User: Which surface of this target, a glutaredoxin-type arsenate reductase from Bacteroidota, does the antibody Fv cover?

Target: MTGIIIYHNGECSKCRGALEILQEKGIPHDVRWYLSDPLSEHELRALLDKLKMKPSDIIRKGEPVYKDQYEGKELSEEEWLQALLDNPILMERPIVEKGEVAIVARPPEKVLEMI

Starting Fv: VH: EVQLVESGGGLIQPGGSLRLSCAASGLALRFKDISWVRQAPGKGLEWVSVIEFDGGIYYADSVKGRFTISRDNSKNTLYLQMNSLRAEDTAVYYCARLQGEDHSWGQGTLVTVSS VL: DIQMTQSPSSLSASVGDRVTITCQASQDIDSDLNWYQQKPGKAPKLLIYDADKLYTGVPSRFSGSGSGTDFTFTISSLQPEDIATYYCQQDDSYPFTFGQGTRLEIK

In silico complex, binder last:
């Protein structure tokens, strides 16, 4: 059936925790290293649609680039989408996608909802 | 119950080599990321290295090129090969599971690098 | 590397006091923040994980809060056995880094 894709930066403990669960349960999955292989606009829109979230919902507001370029501004959701495209580091992770559904796996055990 | 037991610490001269071992029980290393963390006498904690269940290996800059992390999944044992030792490597070395509900630290093994 | 700045570096308090320790990350770490207690000669012991979650078997007088870059650790009513050094640690990205530690003494 449709395989699992995990979007992560390779180092965060929640990202590693989700991978450990998938591996220990023997569940096939692919990894998207979105910092070195950024999502296209088409891919990001599709992912947000599966998440049922707006671009603004997945912005990491503690990042220096957020504070330097975006804090205090009133952006539209299309402008937030562009911010994510311009600055992949702003995207929340890990994100786990299967078929037409995606979730933010925080805590990592939420990945079990996709099985 | 998770148990992590370090061994192999001792007194060594600068420039020498030493191999630390960490025997794990209650935790299958083939499915888990596991780290070395050290603490110099009277000082704070410093993360040293991780080996990821899927083969990723990372080091702190202070040890990169001198230390090698490895594991033997058949023995459920983690290793740290330490070469070109310096006085500043003097510390208690812990193996540690730093995430998940199976979070655990060993008791530590002391490495003293001195003439 | 993500710097973790812990404050204060030491403090002295009486049994029954409310104790607060803060930790600041140099960049966003979401809730990827742990708090440890370390007694002399012992390995660190996890108290709080994921910024605000109490680890199993840890007394409820310990708590944590915060997200992003600013985090707080609290002991609601200090007990004599709480004398220790406390560390925050981020597990958001390698290298996993620790605060400098807070030495807590009972007065």

Model: It covers the helix running through Ser13, Lys14, Arg16, Glu20 and Glu24, plus nearby loops bearing Arg60, Arg93 and Arg106. Numbering is sequential along each chain, and residues not marked heavy or light belong to the target. Every structure and change in binding here is computed, not measured.

User: Does combining heavy R97K with light D32F and D91Y damage the interface?

Model: Yes, predicted binding suffers. Heavy Lys97 still pairs with Glu20, but light Phe32 trades salt bridges to Lys14 and Arg106 for packing, and light Tyr91 keeps only part of the hydrogen bonding to Ser13. Losing acids beside basic residues may be the cost. The starting design remains the baseline, the best so far, on which each mutant is built.

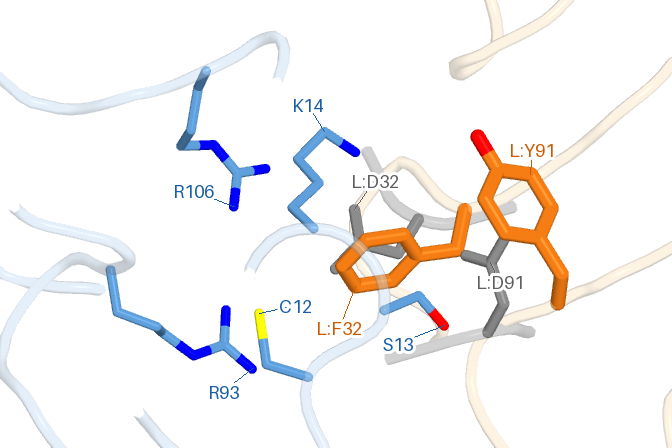
Light D32F and D91Y near Ser13, Lys14 and Arg106, with old side chains gray, new ones orange and target residues blue. Only one of the repeated predictions is pictured each time, with dashes for its possible hydrogen bonds; only those that persist from model to model count as bonds in the text.

User: Will light D92G, Y94R and F96Y let the binder engage more strongly?

Model: No, less strongly in the prediction, so the baseline stays. Light Arg94 pairs with Glu11 but sits near the like-charged Arg16, which light Tyr96 only grazes. Light Gly92 gives up salt bridges to Arg60 and Arg93, plausibly adding to the loss.

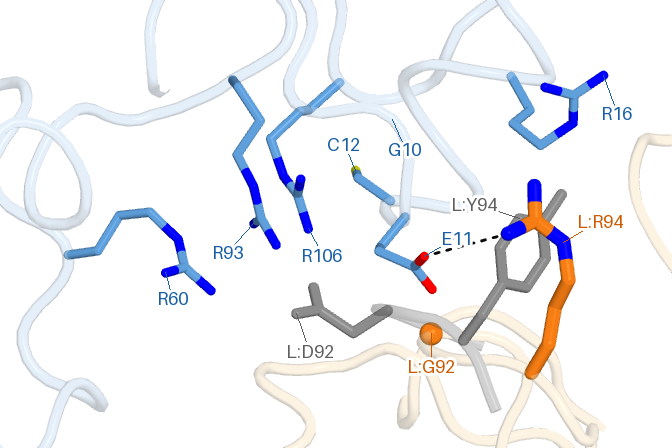
Light D92G and Y94R with Glu11, Arg16, Arg60 and Arg93.

User: Is binding lost with heavy E52L plus light K53Y and Y94F?

Model: No, a gain is predicted, and this mutant becomes the baseline. Heavy Leu52 packs against Arg16 without the former salt bridge, and light Phe94 lets go of Glu11. Light Tyr53 rests on Pro107, which the lysine never held, while light Tyr49, a framework residue, now reaches Pro107 and hydrogen bonds to Glu109. This added patch may explain the gain, as aromatic rings suit proline.

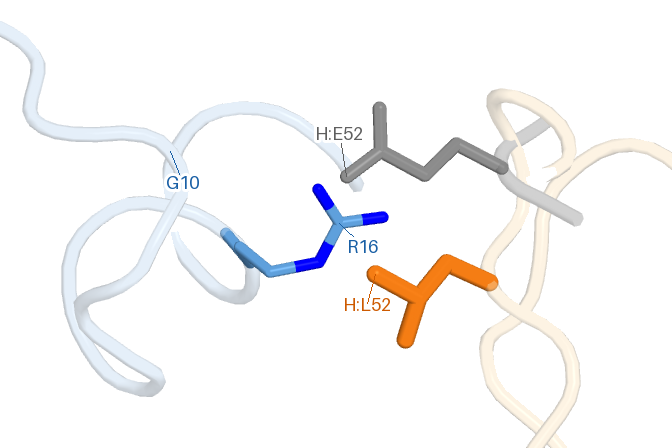
Heavy E52L beside Arg16.

User: Do light D50N, Y53W and D91S harm the interface?

Model: Yes, predicted binding suffers greatly, and they are dropped. Light Trp53 still covers Pro107, but light Asn50 and Ser91 both give up salt bridges to Lys14, and light Tyr49 loses Glu109. The hydrogen bond from light Asn50 to Lys14 is probably a poor substitute for charge pairing.

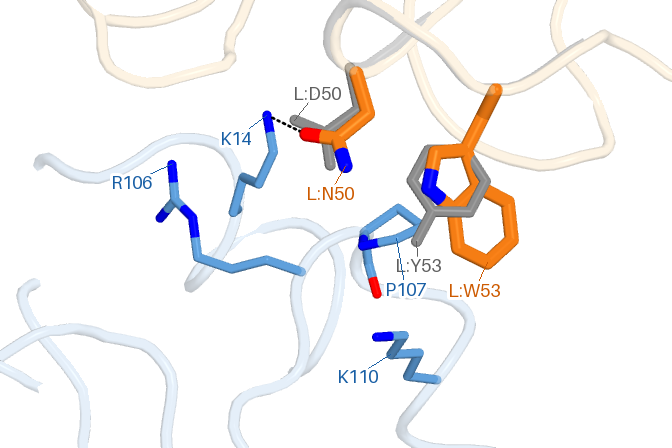
Light D50N and Y53W near Lys14 and Pro107.

User: Will heavy D54G and light Y49K strengthen the hold?

Model: No, the modelled hold is weaker, so neither is kept. Heavy Gly54 cannot pair with Arg16 as the aspartate does. Light Lys49 forms a salt bridge with Glu109 but forfeits the ring's packing there and on Pro107. Either loss could be responsible.

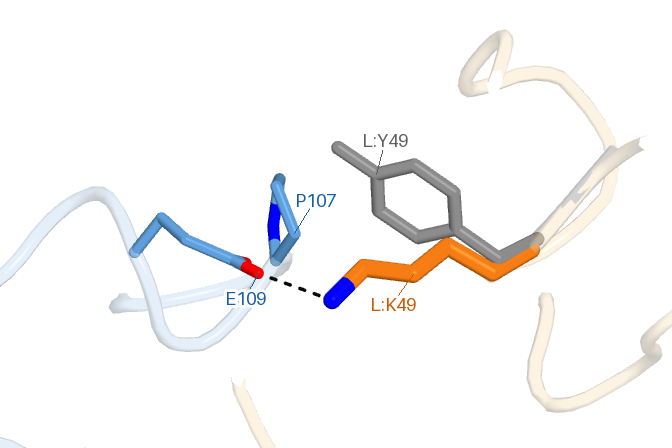
Light Y49K beside Pro107 and Glu109.

User: Is binding lost with heavy A28I, L52T and I57T?

Model: Yes, it is predicted to decline sharply, and the baseline stands. Heavy positions 28 and 57 make no lasting target contact before or after, while heavy Thr52 adds a hydrogen bond to Arg16. Light Tyr49 loses Glu109 and heavy Gln99 loses Glu20, but the local contacts do not explain so large a drop.

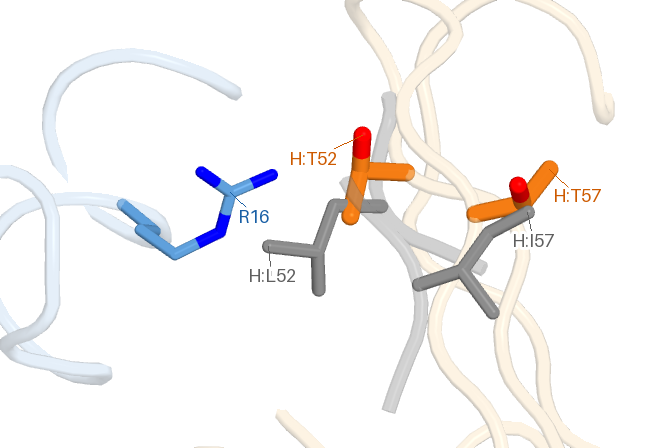
Heavy L52T and I57T with Arg16.

User: Would heavy L52D and Q99M damage the interface?

Model: Yes, binding likely suffers badly, so the pair is set aside. Heavy Asp52 restores a salt bridge to Arg16, while heavy Met99 swaps a hydrogen bond to Glu20 for packing on Ser13 and Gly17. Light Tyr49 leaves Pro107 and Glu109, which may outweigh the new bridge.

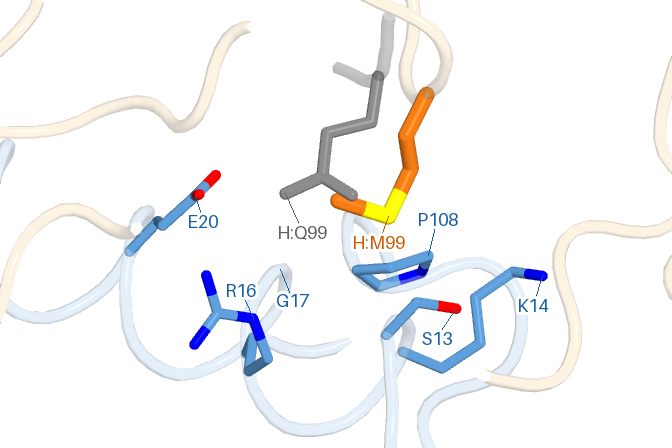
Heavy Q99M near Ser13, Gly17 and Glu20.

User: Will heavy D54N with light D30I and Y53L engage the target more strongly?

Model: No, far less strongly by prediction, and the baseline is unchanged. Heavy Asn54 loses the salt bridge to Arg16, and light Ile30 loses those to Arg60 and Arg106. Light Leu53 still touches Pro107, but light Tyr49 disengages. Uncharged side chains seem ill suited to these arginines.

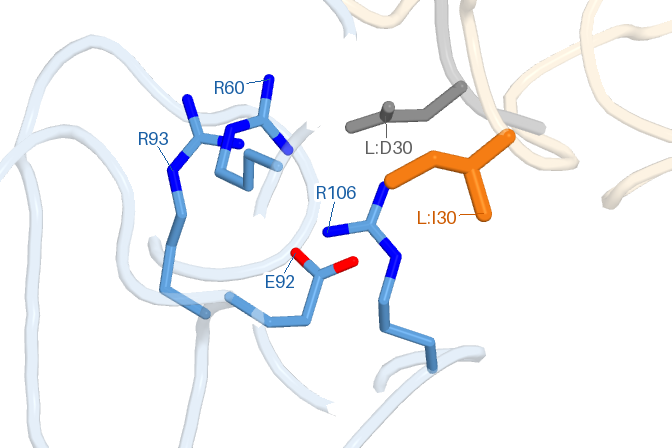
Light D30I among Arg60, Glu92, Arg93 and Arg106.

User: Is binding lost with heavy D33E and E101L?

Model: No, it is predicted to improve, making this the baseline. Heavy Glu33 preserves the salt bridge to Arg16 and the backbone hydrogen bond to Glu20. Heavy Leu101 packs against Glu109, where the glutamate had no lasting contact. Removing an acid near another acid may help, though neither substitution is tested alone.

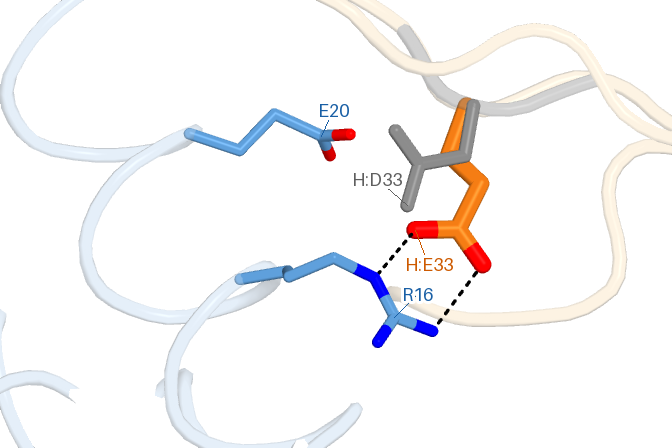
Heavy D33E beside Arg16 and Glu20.

User: Do heavy Q99R and light D30N and Y53D hurt the interface?

Model: Yes, predicted binding falls steeply, and none is kept. Heavy Arg99 brings positive charge close to Arg16. Light Asn30 hydrogen bonds to Glu92 but surrenders salt bridges to Arg60 and Arg93. Light Asp53 loses Pro107, and light Tyr49 detaches too. Repulsion and lost contacts probably add up.

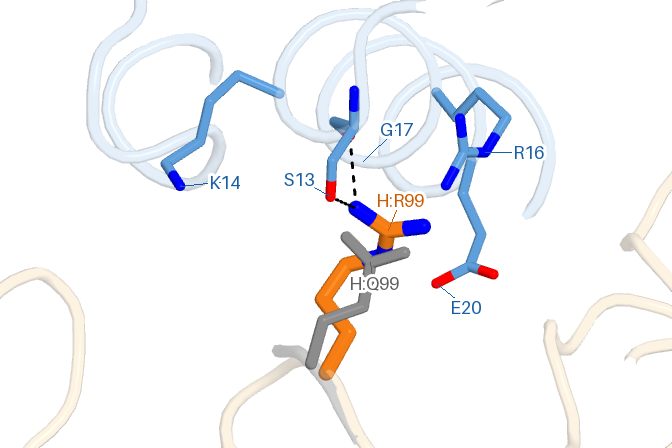
Heavy Q99R near Arg16, Gly17 and Glu20.

User: Will heavy F31Y, L52V and L101W give stronger binding?

Model: No, about the same is predicted, so the baseline holds. Heavy Trp101 spreads beyond Glu109 onto Gly17, Ile21 and Pro108. However, heavy Tyr31 loses the packing on Glu24, and the shorter heavy Val52 only brushes Arg16. These effects may cancel.

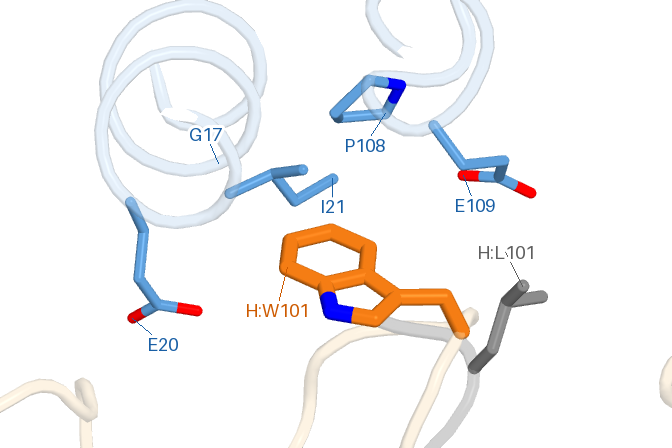
Heavy L101W with Gly17, Ile21, Pro108 and Glu109.

User: Is binding lost with heavy Q99M plus light D91H and F96Y?

Model: No, the prediction is a gain, and all three enter the baseline. Heavy Met99 packs against Arg16, and the hydroxyl of light Tyr96 allows a hydrogen bond to it. Light His91 gives up the Lys14 salt bridge but adds packing and hydrogen bonding at Ser13. Heavy Lys32 also pairs with Glu20. Heavy Q99M and light F96Y each appear in an earlier, weaker mutant, so their value may depend on their neighbors.

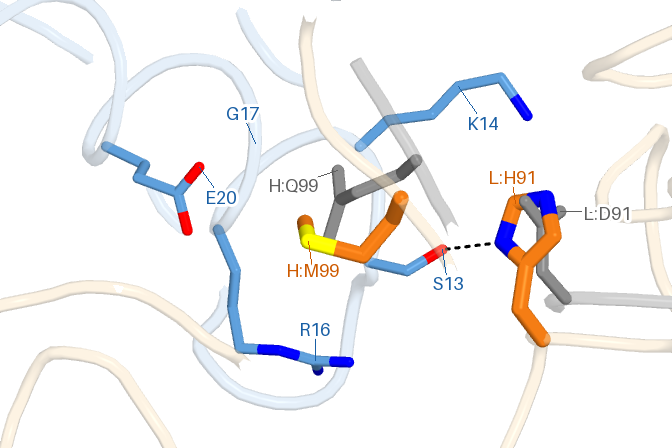
Light D91H and heavy Q99M near Ser13, Lys14 and Arg16.

User: Would heavy F31N with light D28T and D50T damage the interface?

Model: Yes, binding likely suffers severely, and they are discarded. Heavy position 31 and light position 28 only skim the target before and after. Light Thr50 shifts from Lys14 to Pro107, heavy Lys32 loses its salt bridges to Glu20 and Glu24, and heavy Met99 leaves Arg16. The loosened grip on this helix may account for the drop.

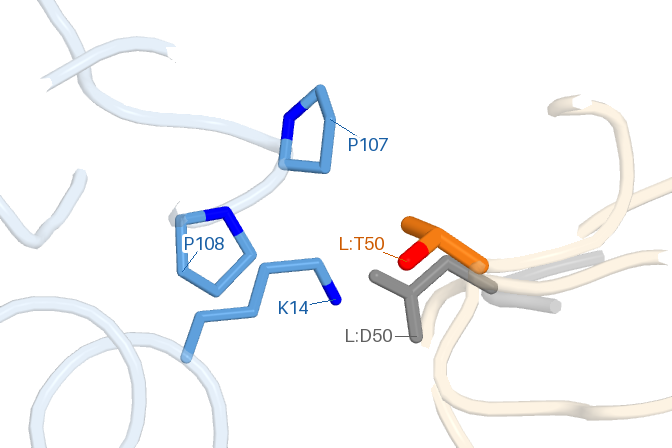
Light D50T near Lys14 and Pro107.

User: Will light D32Y, Y49K and D50W tighten the engagement?

Model: No, it is modelled as much weaker, and the baseline stays. Light Tyr32 and Trp50 pack around Ser13 and Lys14, but the salt bridge from light Asp32 to Lys14 is gone. Light Lys49 pairs with Glu109 instead of packing against it. Added bulk apparently cannot replace the acids around Lys14.

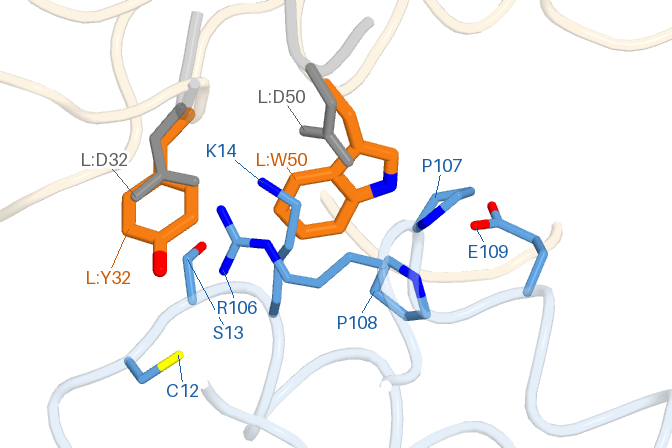
Light D50W and D32Y with Ser13, Lys14, Pro107 and Pro108.

User: Is binding lost with heavy F31D plus light Y49R and F94Y?

Model: Yes, a large decline is predicted, so these are not kept. Light Arg49 replaces the tyrosine's hydrogen bond and packing with a salt bridge to Glu109, and light Tyr94 adds a hydrogen bond to Arg16. Heavy Asp31 lies at the fringe of Glu20, an unpromising place for an acid. Heavy Lys32 loses Glu20 and light Asp30 loses Arg93, perhaps outweighing the new bonds.

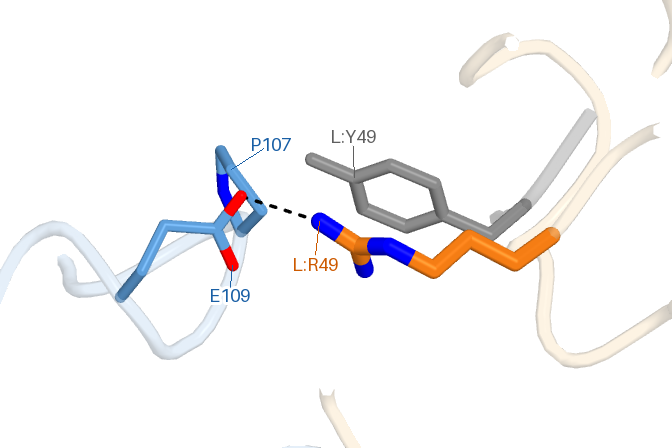
Light Y49R beside Pro107 and Glu109.

User: Which design is best overall, and what does this target want?

Model: The best carries heavy D33E, E52L, Q99M and E101L with light K53Y, D91H, Y94F and F96Y. It is predicted to bind far better than the start, with a confidently modelled interface.

Final Fv: VH: EVQLVESGGGLIQPGGSLRLSCAASGLALRFKEISWVRQAPGKGLEWVSVILFDGGIYYADSVKGRFTISRDNSKNTLYLQMNSLRAEDTAVYYCARLMGLDHSWGQGTLVTVSS VL: DIQMTQSPSSLSASVGDRVTITCQASQDIDSDLNWYQQKPGKAPKLLIYDADYLYTGVPSRFSGSGSGTDFTFTISSLQPEDIATYYCQQHDSFPYTFGQGTRLEIK

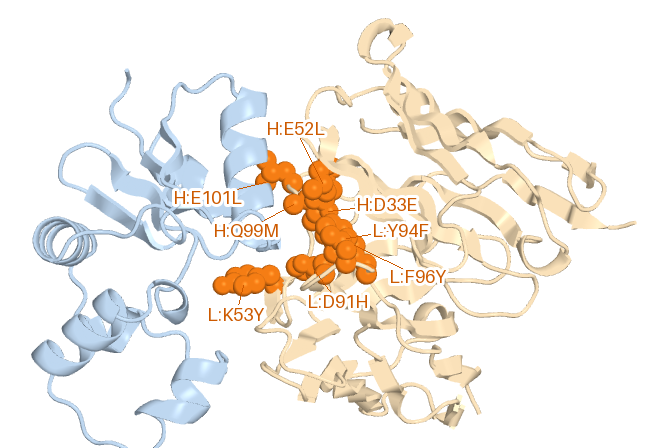
The final complex, with the target pale blue, the binder pale orange and side chains that differ from the start as orange spheres.

Because substitutions come in groups, individual roles are inferences. The predictions favor acids facing the basic residues: light Asp30 at Arg60, Arg93 and Arg106, light Asp32 and Asp50 by Lys14, and heavy Glu33 at Arg16. Heavy Lys32 and Arg97 complement the acidic stretch at Glu20 and Glu24.

They also favor packing around Arg16 from heavy Phe53 and Met99 and light Phe94, with hydrogen bonds from light Tyr96 to Arg16 and light His91 to Ser13. The patch at Pro107 and Glu109 suits tyrosines at light 49 and 53 and a hydrophobic side chain at heavy 101.

The predictions argue against removing the acids at light 30, 32 and 50 or heavy 54, placing positive charge beside Arg16, and trading light Tyr49 for lysine or arginine, even though either can pair with Glu109.